# Reading a minibinder's interface with a Lactobacillaceae transposase

The target, a transposase from Lactobacillaceae: MKYDDKLIEEIKKRFTKKKNTLYWVRIAYQRYSKQLNVFFEYAKIGTATHSEQIGRYVESEKERMPELAKRVKTETNVSVELDDFE

The starting minibinder, 93 residues long: GRFETLDDDIASLEMEPNKSGFVYAKAITKDGSPVYLYGTAHFDDDDNLIATLTREDTGKKITLTIPRANLTAEERELFKRARRISEARQAAR

A model of the two together, with the target as the first chain:
Amino acid sequence: MKYDDKLIEEIKKRFTKKKNTLYWVRIAYQRYSKQLNVFFEYAKIGTATHSEQIGRYVESEKERMPELAKRVKTETNVSVELDDFE
Amino acid sequence: GRFETLDDDIASLEMEPNKSGFVYAKAITKDGSPVYLYGTAHFDDDDNLIATLTREDTGKKITLTIPRANLTAEERELFKRARRISEARQAAR
Repeated sequence: MKYDDKLIEEIKKRFTKKKNTLYWVRIAYQRYSKQLNVFFEYAKIGTATHSEQIGRYVESEKERMPELAKRVKTETNVSVELDDFE
Repeated sequence: GRFETLDDDIASLEMEPNKSGFVYAKAITKDGSPVYLYGTAHFDDDDNLIATLTREDTGKKITLTIPRANLTAEERELFKRARRISEARQAAR
């Protein structure tokens, strides 16, 4: 999907692999807006997490997000957390 | 008000942490429009709650302080638990 490709490009641009820094992607259901927000997040060990929204999906795409997460991990090596999906 | 911020457009705010400790919020601006936000929160050395939130519509970052005196015991426990969860998830990464 074209939007998925764009998301993966944005992850690759941001994944700089700096020392002592953890990187991950969070796909989170926003209970107030009812949208799926995609965040690129990172934290230098021992410091606060930084989040940048890099994408958004409509609620109807919720069930396919595990497949997108696998693709992201495969193509970028960045782990994905699915947040508030239960 | 219950919170302090440099952003004078926000008239009211409701916010809560989710199960992973990430904070979601809905604000109402002074003209009555809803704004959705996300971010994190932590306690400073004086037990005031410091929320760092980002507006979903503009990307603008807002820092809010809820003074210790304006927090209920239930609210304090909720946000302390959320912070512990967030730190544990980060340590496990």

The site covered a group of target strands and their adjoining loops. It offered aromatic surfaces (W24, Y32), amides (Q30, N37), basic residues (R26, R31, R56) and an acidic stretch (E81, D83, D84, E86). The binder met it with three strands, a helix and several loop residues.

All structures and binding outcomes here were computed rather than measured. Each trial mutated the incumbent, meaning the best design up to that point, and was judged against it.

## Trial 1: E16K + R89M

With E16K + R89M, predicted binding deteriorated sharply. Binder E16 had formed a salt bridge with target R31, and binder R89 another with target E81. The mutant could not be placed reliably on the target. Reversing one charge and removing the other probably cost both bridges, though the two effects could not be separated.

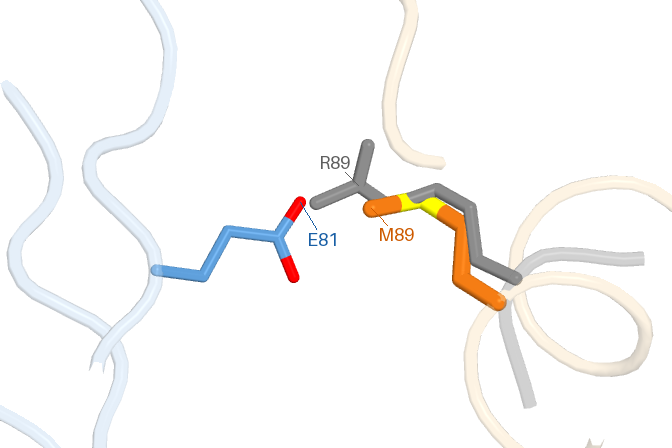
R89M beside target E81, with the old side chain in gray, the new one in orange and the target in blue. Dashes in these pictures mark polar contacts in a single prediction; only those that persist from model to model count as bonds in the text.

## Trial 2: A25L + R93A

There was reason to expect that A25L + R93A made binding much weaker. Binder A25 had only grazed target Q30 and Y32, while binder R93 had rested against target W24 and paired with E81. No convincing complex emerged. Leucine may have crowded the strand, alanine may have given up useful contacts, or both.

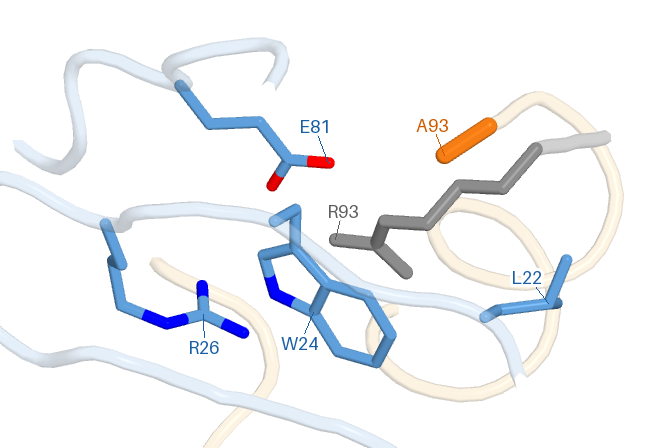
R93A overlaid on the earlier design's pose, with target L22, W24, R26 and E81.

## Trial 3: S86W

When S86W was applied, modelled binding stayed about flat, and the incumbent remained. Neither side chain at this binder helix position touched the target consistently. Elsewhere, the backbones of binder A25 and L37 gained hydrogen bonds to target Q30, while bonds to target R26 and T47 disappeared, perhaps an even trade.

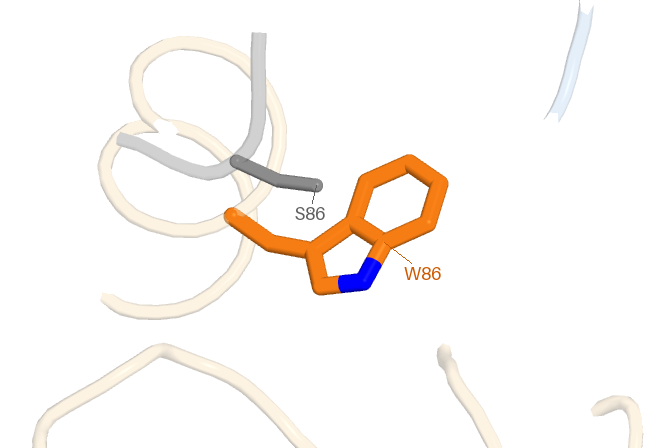
S86W, with no target residue near enough to draw.

## Trial 4: Y36F

The Y36F mutant was expected to bind much as the incumbent did, and was not kept. On the binder's third strand, phenylalanine lay against target Y32 and S33 just as tyrosine had. The two differ only by a hydroxyl, which therefore seemed to contribute little.

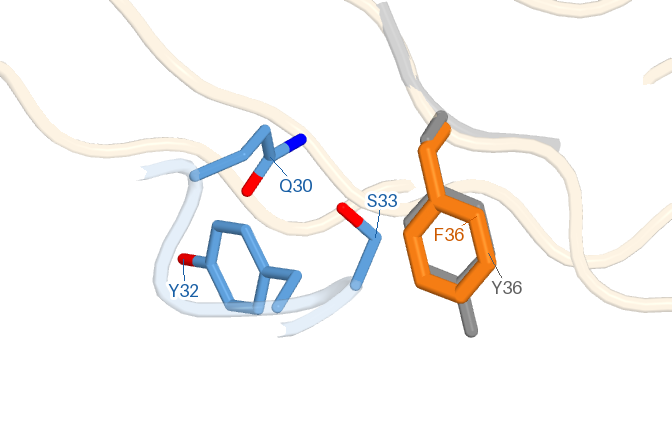
Y36F with target Q30, Y32 and S33.

## Trial 5: A25Y + R93W

With A25Y + R93W, computed binding fell far below the incumbent's, and the binder's placement became uncertain. Tryptophan could not reproduce binder R93's salt bridge to target E81, and tyrosine may have been too large where binder A25 had skimmed target Q30 and Y32. Either could have caused the loss.

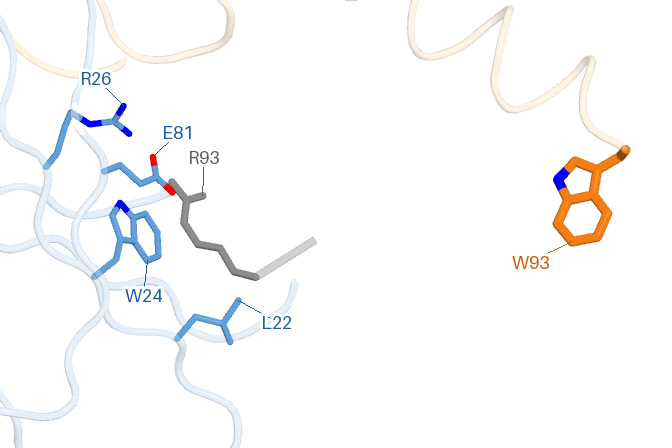
R93W overlaid on the earlier design's pose, with target L22, W24, R26 and E81.

## Trial 6: F22H

There was reason to expect that F22H made binding stronger, and the mutant became the incumbent. On the binder's second strand, phenylalanine had leaned on target F39. Histidine instead lay against target R26 and hydrogen-bonded to it. An unprotonated ring nitrogen can accept a bond from arginine, which may explain the gain.

Nearby, binder S20 lost its own bond to target R26, and binder R89 no longer sat close to that like charge. The backbones of binder L37 and E56 gained bonds to target Q30 and R56, respectively.

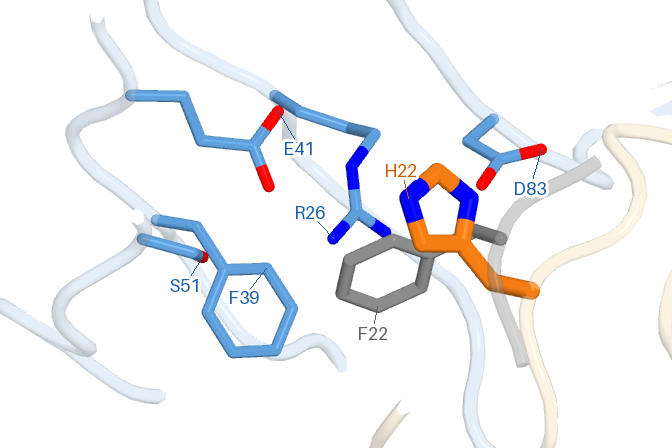
F22H among target R26, F39, E41, S51 and D83.

## Trial 7: N18S + S86W

When N18S + S86W was applied, predicted binding went up, and both mutations were carried forward. On the binder's first strand, N18 had hydrogen-bonded to target D83 and touched D84. Serine bonded to D84 instead. Binder S20 also switched from target D83 to D84, bonding through both backbone and side chain.

Binder W86 again made no lasting contact. Since S86W alone had changed little, N18S was the likelier contributor, perhaps by letting small donors gather around one carboxylate, although it was not tested alone.

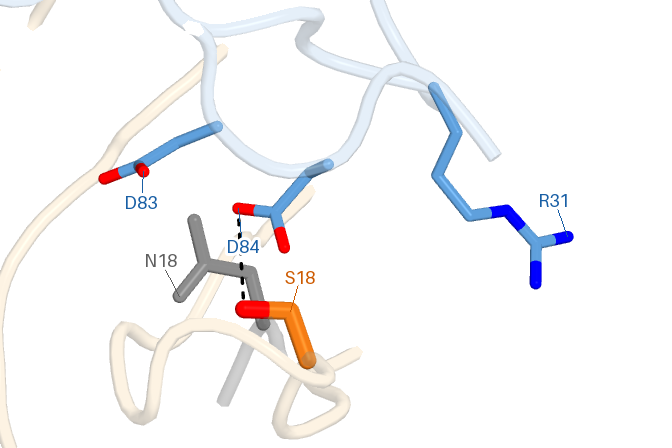
N18S with target R31, D83 and D84.

## Trial 8: Y36V

The Y36V mutant was expected to bind far less avidly than the incumbent. Binder Y36 had covered target Y32 and S33, but valine yielded no dependable bound structure. Given that phenylalanine had been tolerated, the position probably needed the reach and flat face of a ring.

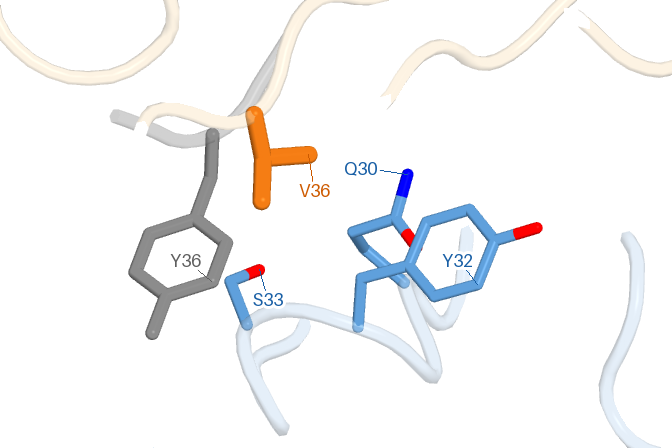
Y36V with target Q30, Y32 and S33.

## Trial 9: K19E

With K19E, predicted binding held roughly steady, so lysine stayed. In a binder loop, K19 had only brushed target D84. Glutamate made a backbone hydrogen bond to D84 and touched target E86. Backbone bonds do not require a particular side chain, and adding an acid beside two others may have offset any benefit.

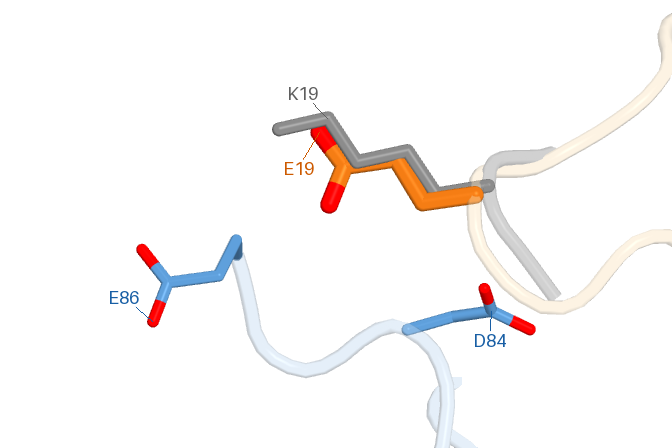
K19E beside target D84 and E86.

## Trial 10: R93F

There was reason to expect that R93F made binding much weaker. At the binder's C-terminus, phenylalanine kept the contact with target W24 and added L22, but lost the salt bridge to E81. This single mutation suggested that extra hydrophobic contact could not replace the charge pair.

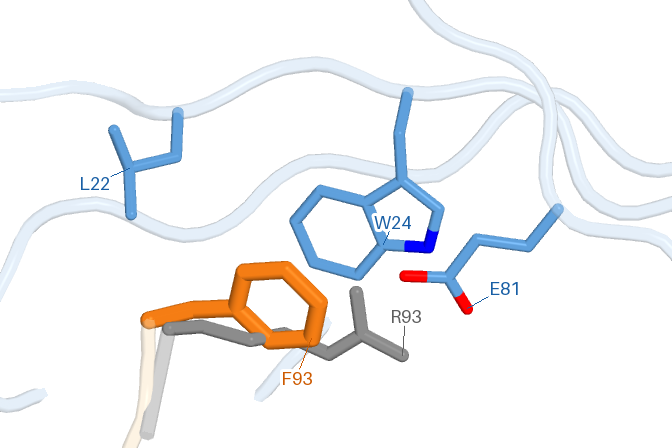
R93F with target L22, W24 and E81.

## Trial 11: S20R + A25F

When S20R + A25F was applied, modelled binding dropped steeply, leaving no trustworthy arrangement of the complex. Binder S20 had nestled against target D83 and bonded to D84. Arginine suited those acids in charge but may have been too long. Phenylalanine, meanwhile, added bulk at binder position 25, near target Q30 and Y32, so the cause remained ambiguous.

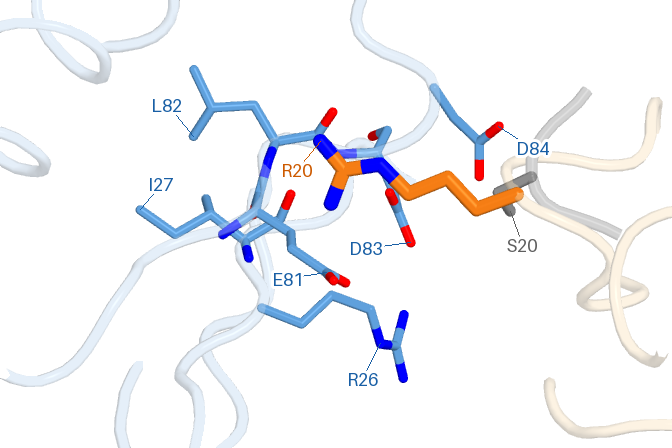
S20R overlaid on the earlier design's pose, with target R26, I27 and E81 through D84.

## Trial 12: Y38A

The Y38A mutant was expected to bind more avidly, and became the incumbent. On the binder's third strand, tyrosine had pressed against target F39, whereas alanine made no persistent target contact. The contacts did not explain the gain, though removing a large ring might have eased crowding.

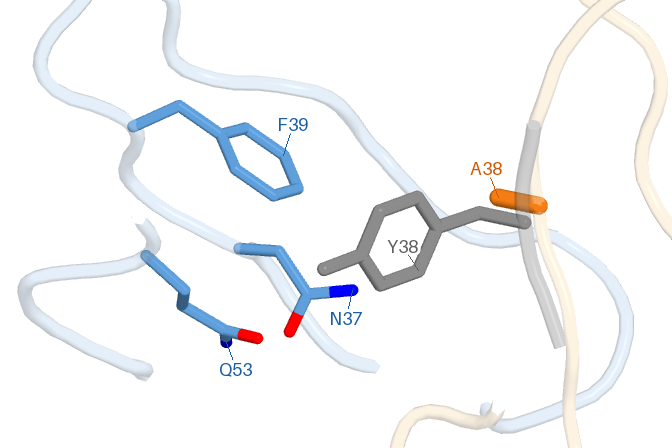
Y38A with target N37, F39 and Q53.

## Trial 13: K26I + E56Q

With K26I + E56Q, computed binding deteriorated greatly. On the binder's second strand, isoleucine touched target Y32 as lysine had. The binder's loop residue E56 had hydrogen-bonded to target Q30 and N37. Glutamine lost both bonds and lay against target F39 and Q53, keeping the backbone bond to R56. Binder E14 also lost contact with target Y32. A carboxylate may have suited the two amides better, but K26I could have shared the blame.

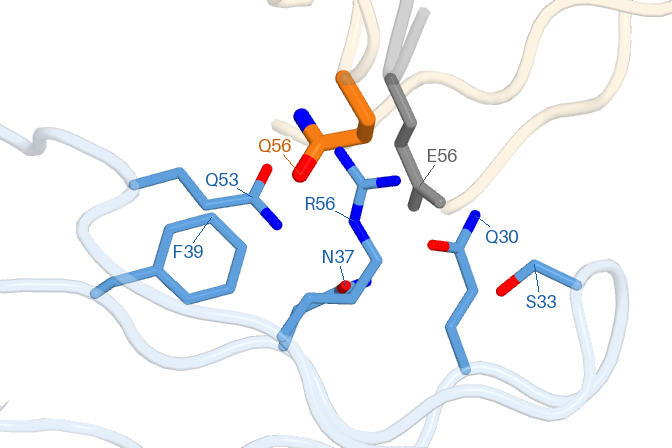
E56Q with target Q30, S33, N37, F39, Q53 and R56.

## Trial 14: E16I

There was reason to expect that E16I made binding weaker. On the binder's first strand, isoleucine preserved the packing against target R31 and Y32 but could not form the salt bridge to R31. With those contacts intact, the missing charge was the simplest explanation.

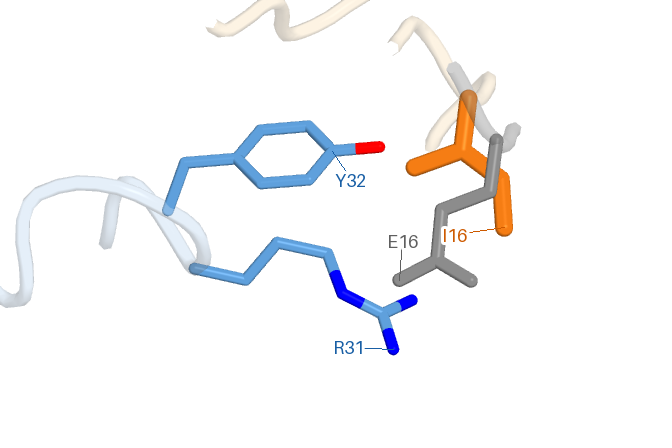
E16I beside target R31 and Y32.

## Trial 15: S20R + E56T

When S20R + E56T was applied, predicted binding went down sharply, and no reliable pose was found. Both binder loop residues had supplied hydrogen bonds, S20 to target D84 and E56 to target Q30 and N37. Arginine may have overfilled the first site, and the shorter, neutral threonine may have fallen short at the second.

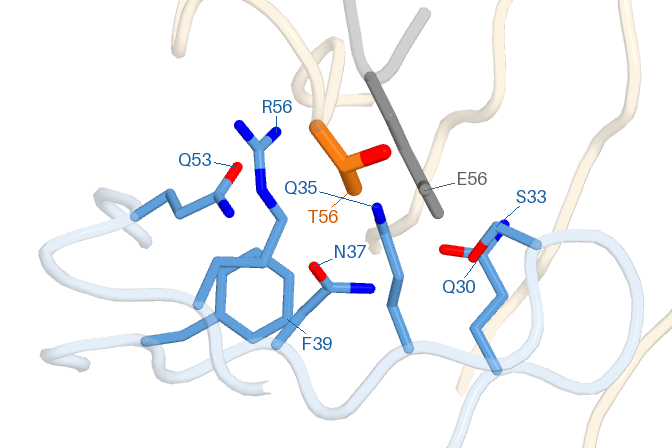
E56T with target residues including Q30, N37 and R56.

## Trial 16: R93V

The R93V mutant was expected to bind less avidly than the incumbent. Valine touched target L22, W24 and A43, but the bridge to E81 was gone. As with phenylalanine, a nonpolar residue found neighbours here yet apparently could not make up for arginine's charge.

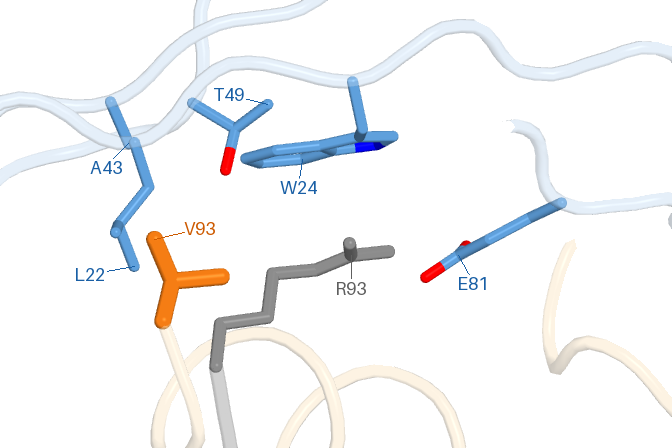
R93V with target L22, W24, A43, T49 and E81.

## Trial 17: E14Q + R93A

With E14Q + R93A, modelled binding deteriorated severely. On the binder's first strand, glutamine retained E14's contact with target Y32. Alanine still touched target W24 but lost the pairing with E81. That loss fitted the other results at binder position 93, although a cost from E14Q could not be excluded.

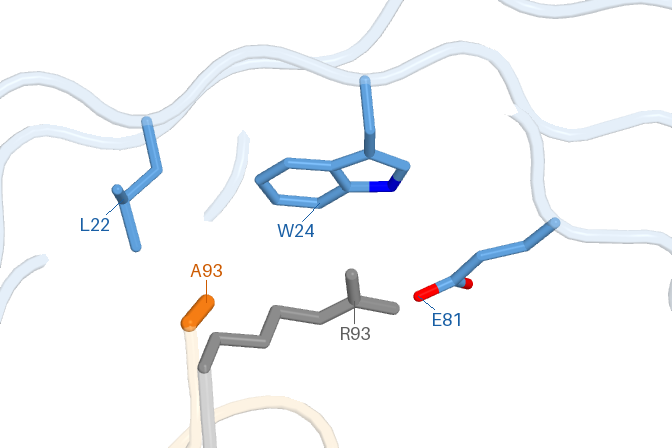
R93A with target L22, W24 and E81.

## Trial 18: K26R + L37E

There was reason to expect that K26R + L37E made binding far weaker. Binder K26 had lain against target Y32, and the backbone of binder L37 had bonded to target Q30. The mutant's pose was too uncertain to read. K26R conserved charge, whereas L37E put an acid in place of a hydrophobic strand residue and might have disturbed the fold, but neither was tried alone.

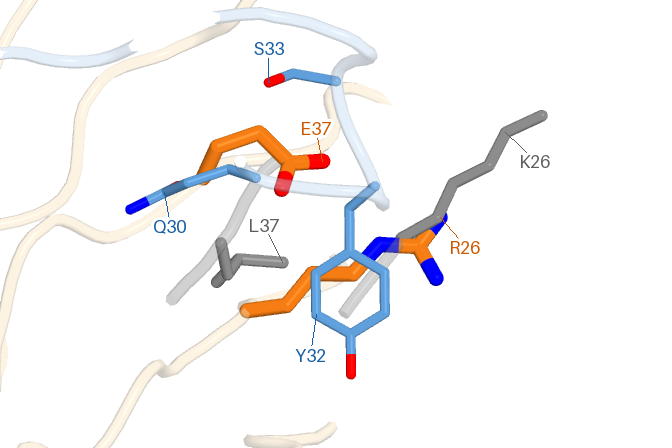
Binder mutations L37E and K26R with target Q30, Y32 and S33.

## Trial 19: Y24H

When Y24H was applied, predicted binding went down. On the binder's second strand, tyrosine had spanned target Q30, Y32 and D84, hydrogen-bonding to the last. Histidine kept only Q30 and Y32, probably because it was too short to reach the acid. Binder E56 also stopped packing against target Q30.

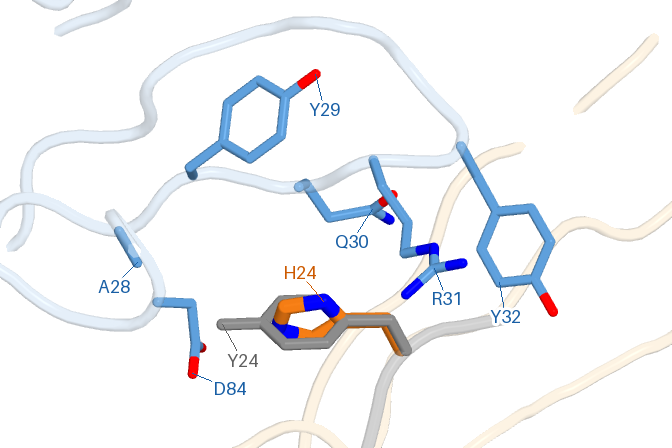
Y24H with target A28 through Y32 and D84.

## The final design and what the target wants

The best design came from trial 12 and carried N18S + F22H + Y38A + S86W. It was predicted to bind far better than the start, with a confidently modelled interface.

Its sequence: GRFETLDDDIASLEMEPSKSGHVYAKAITKDGSPVYLAGTAHFDDDDNLIATLTREDTGKKITLTIPRANLTAEERELFKRARRIWEARQAAR

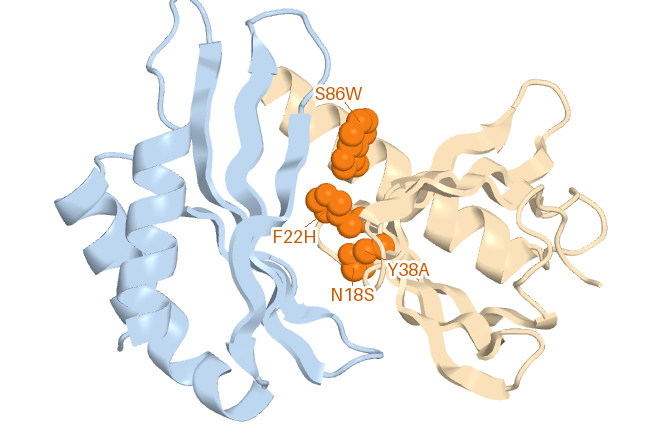
The final complex, with the target in pale blue, the binder in pale orange and side chains that differ from the start as orange spheres.

The predictions favored complementary charges, with glutamate at binder position 16 for target R31 and arginine at 93 for target E81 and W24. Binder R89, paired with target E81 and D83, and binder E56, bonded to target Q30 and N37, also seemed worth keeping, though each was changed only in double mutants. Around target D84, the preferred binder residues were hydroxyl donors: small serines at 18 and 20, and a long-reaching tyrosine at 24. Histidine at binder position 22 suited target R26, an aromatic ring at 36 suited target Y32 and S33, and alanine outdid tyrosine at 38. Binder positions 19 and 86 appeared tolerant of the changes tried.

The predictions argued against trading the binder's salt bridges for hydrophobic contact and against shrinking its aromatic residues at 24 and 36. Less certainly, because the evidence came from paired mutations, they also disfavored bulk at 20 or 25 and an acid at 37.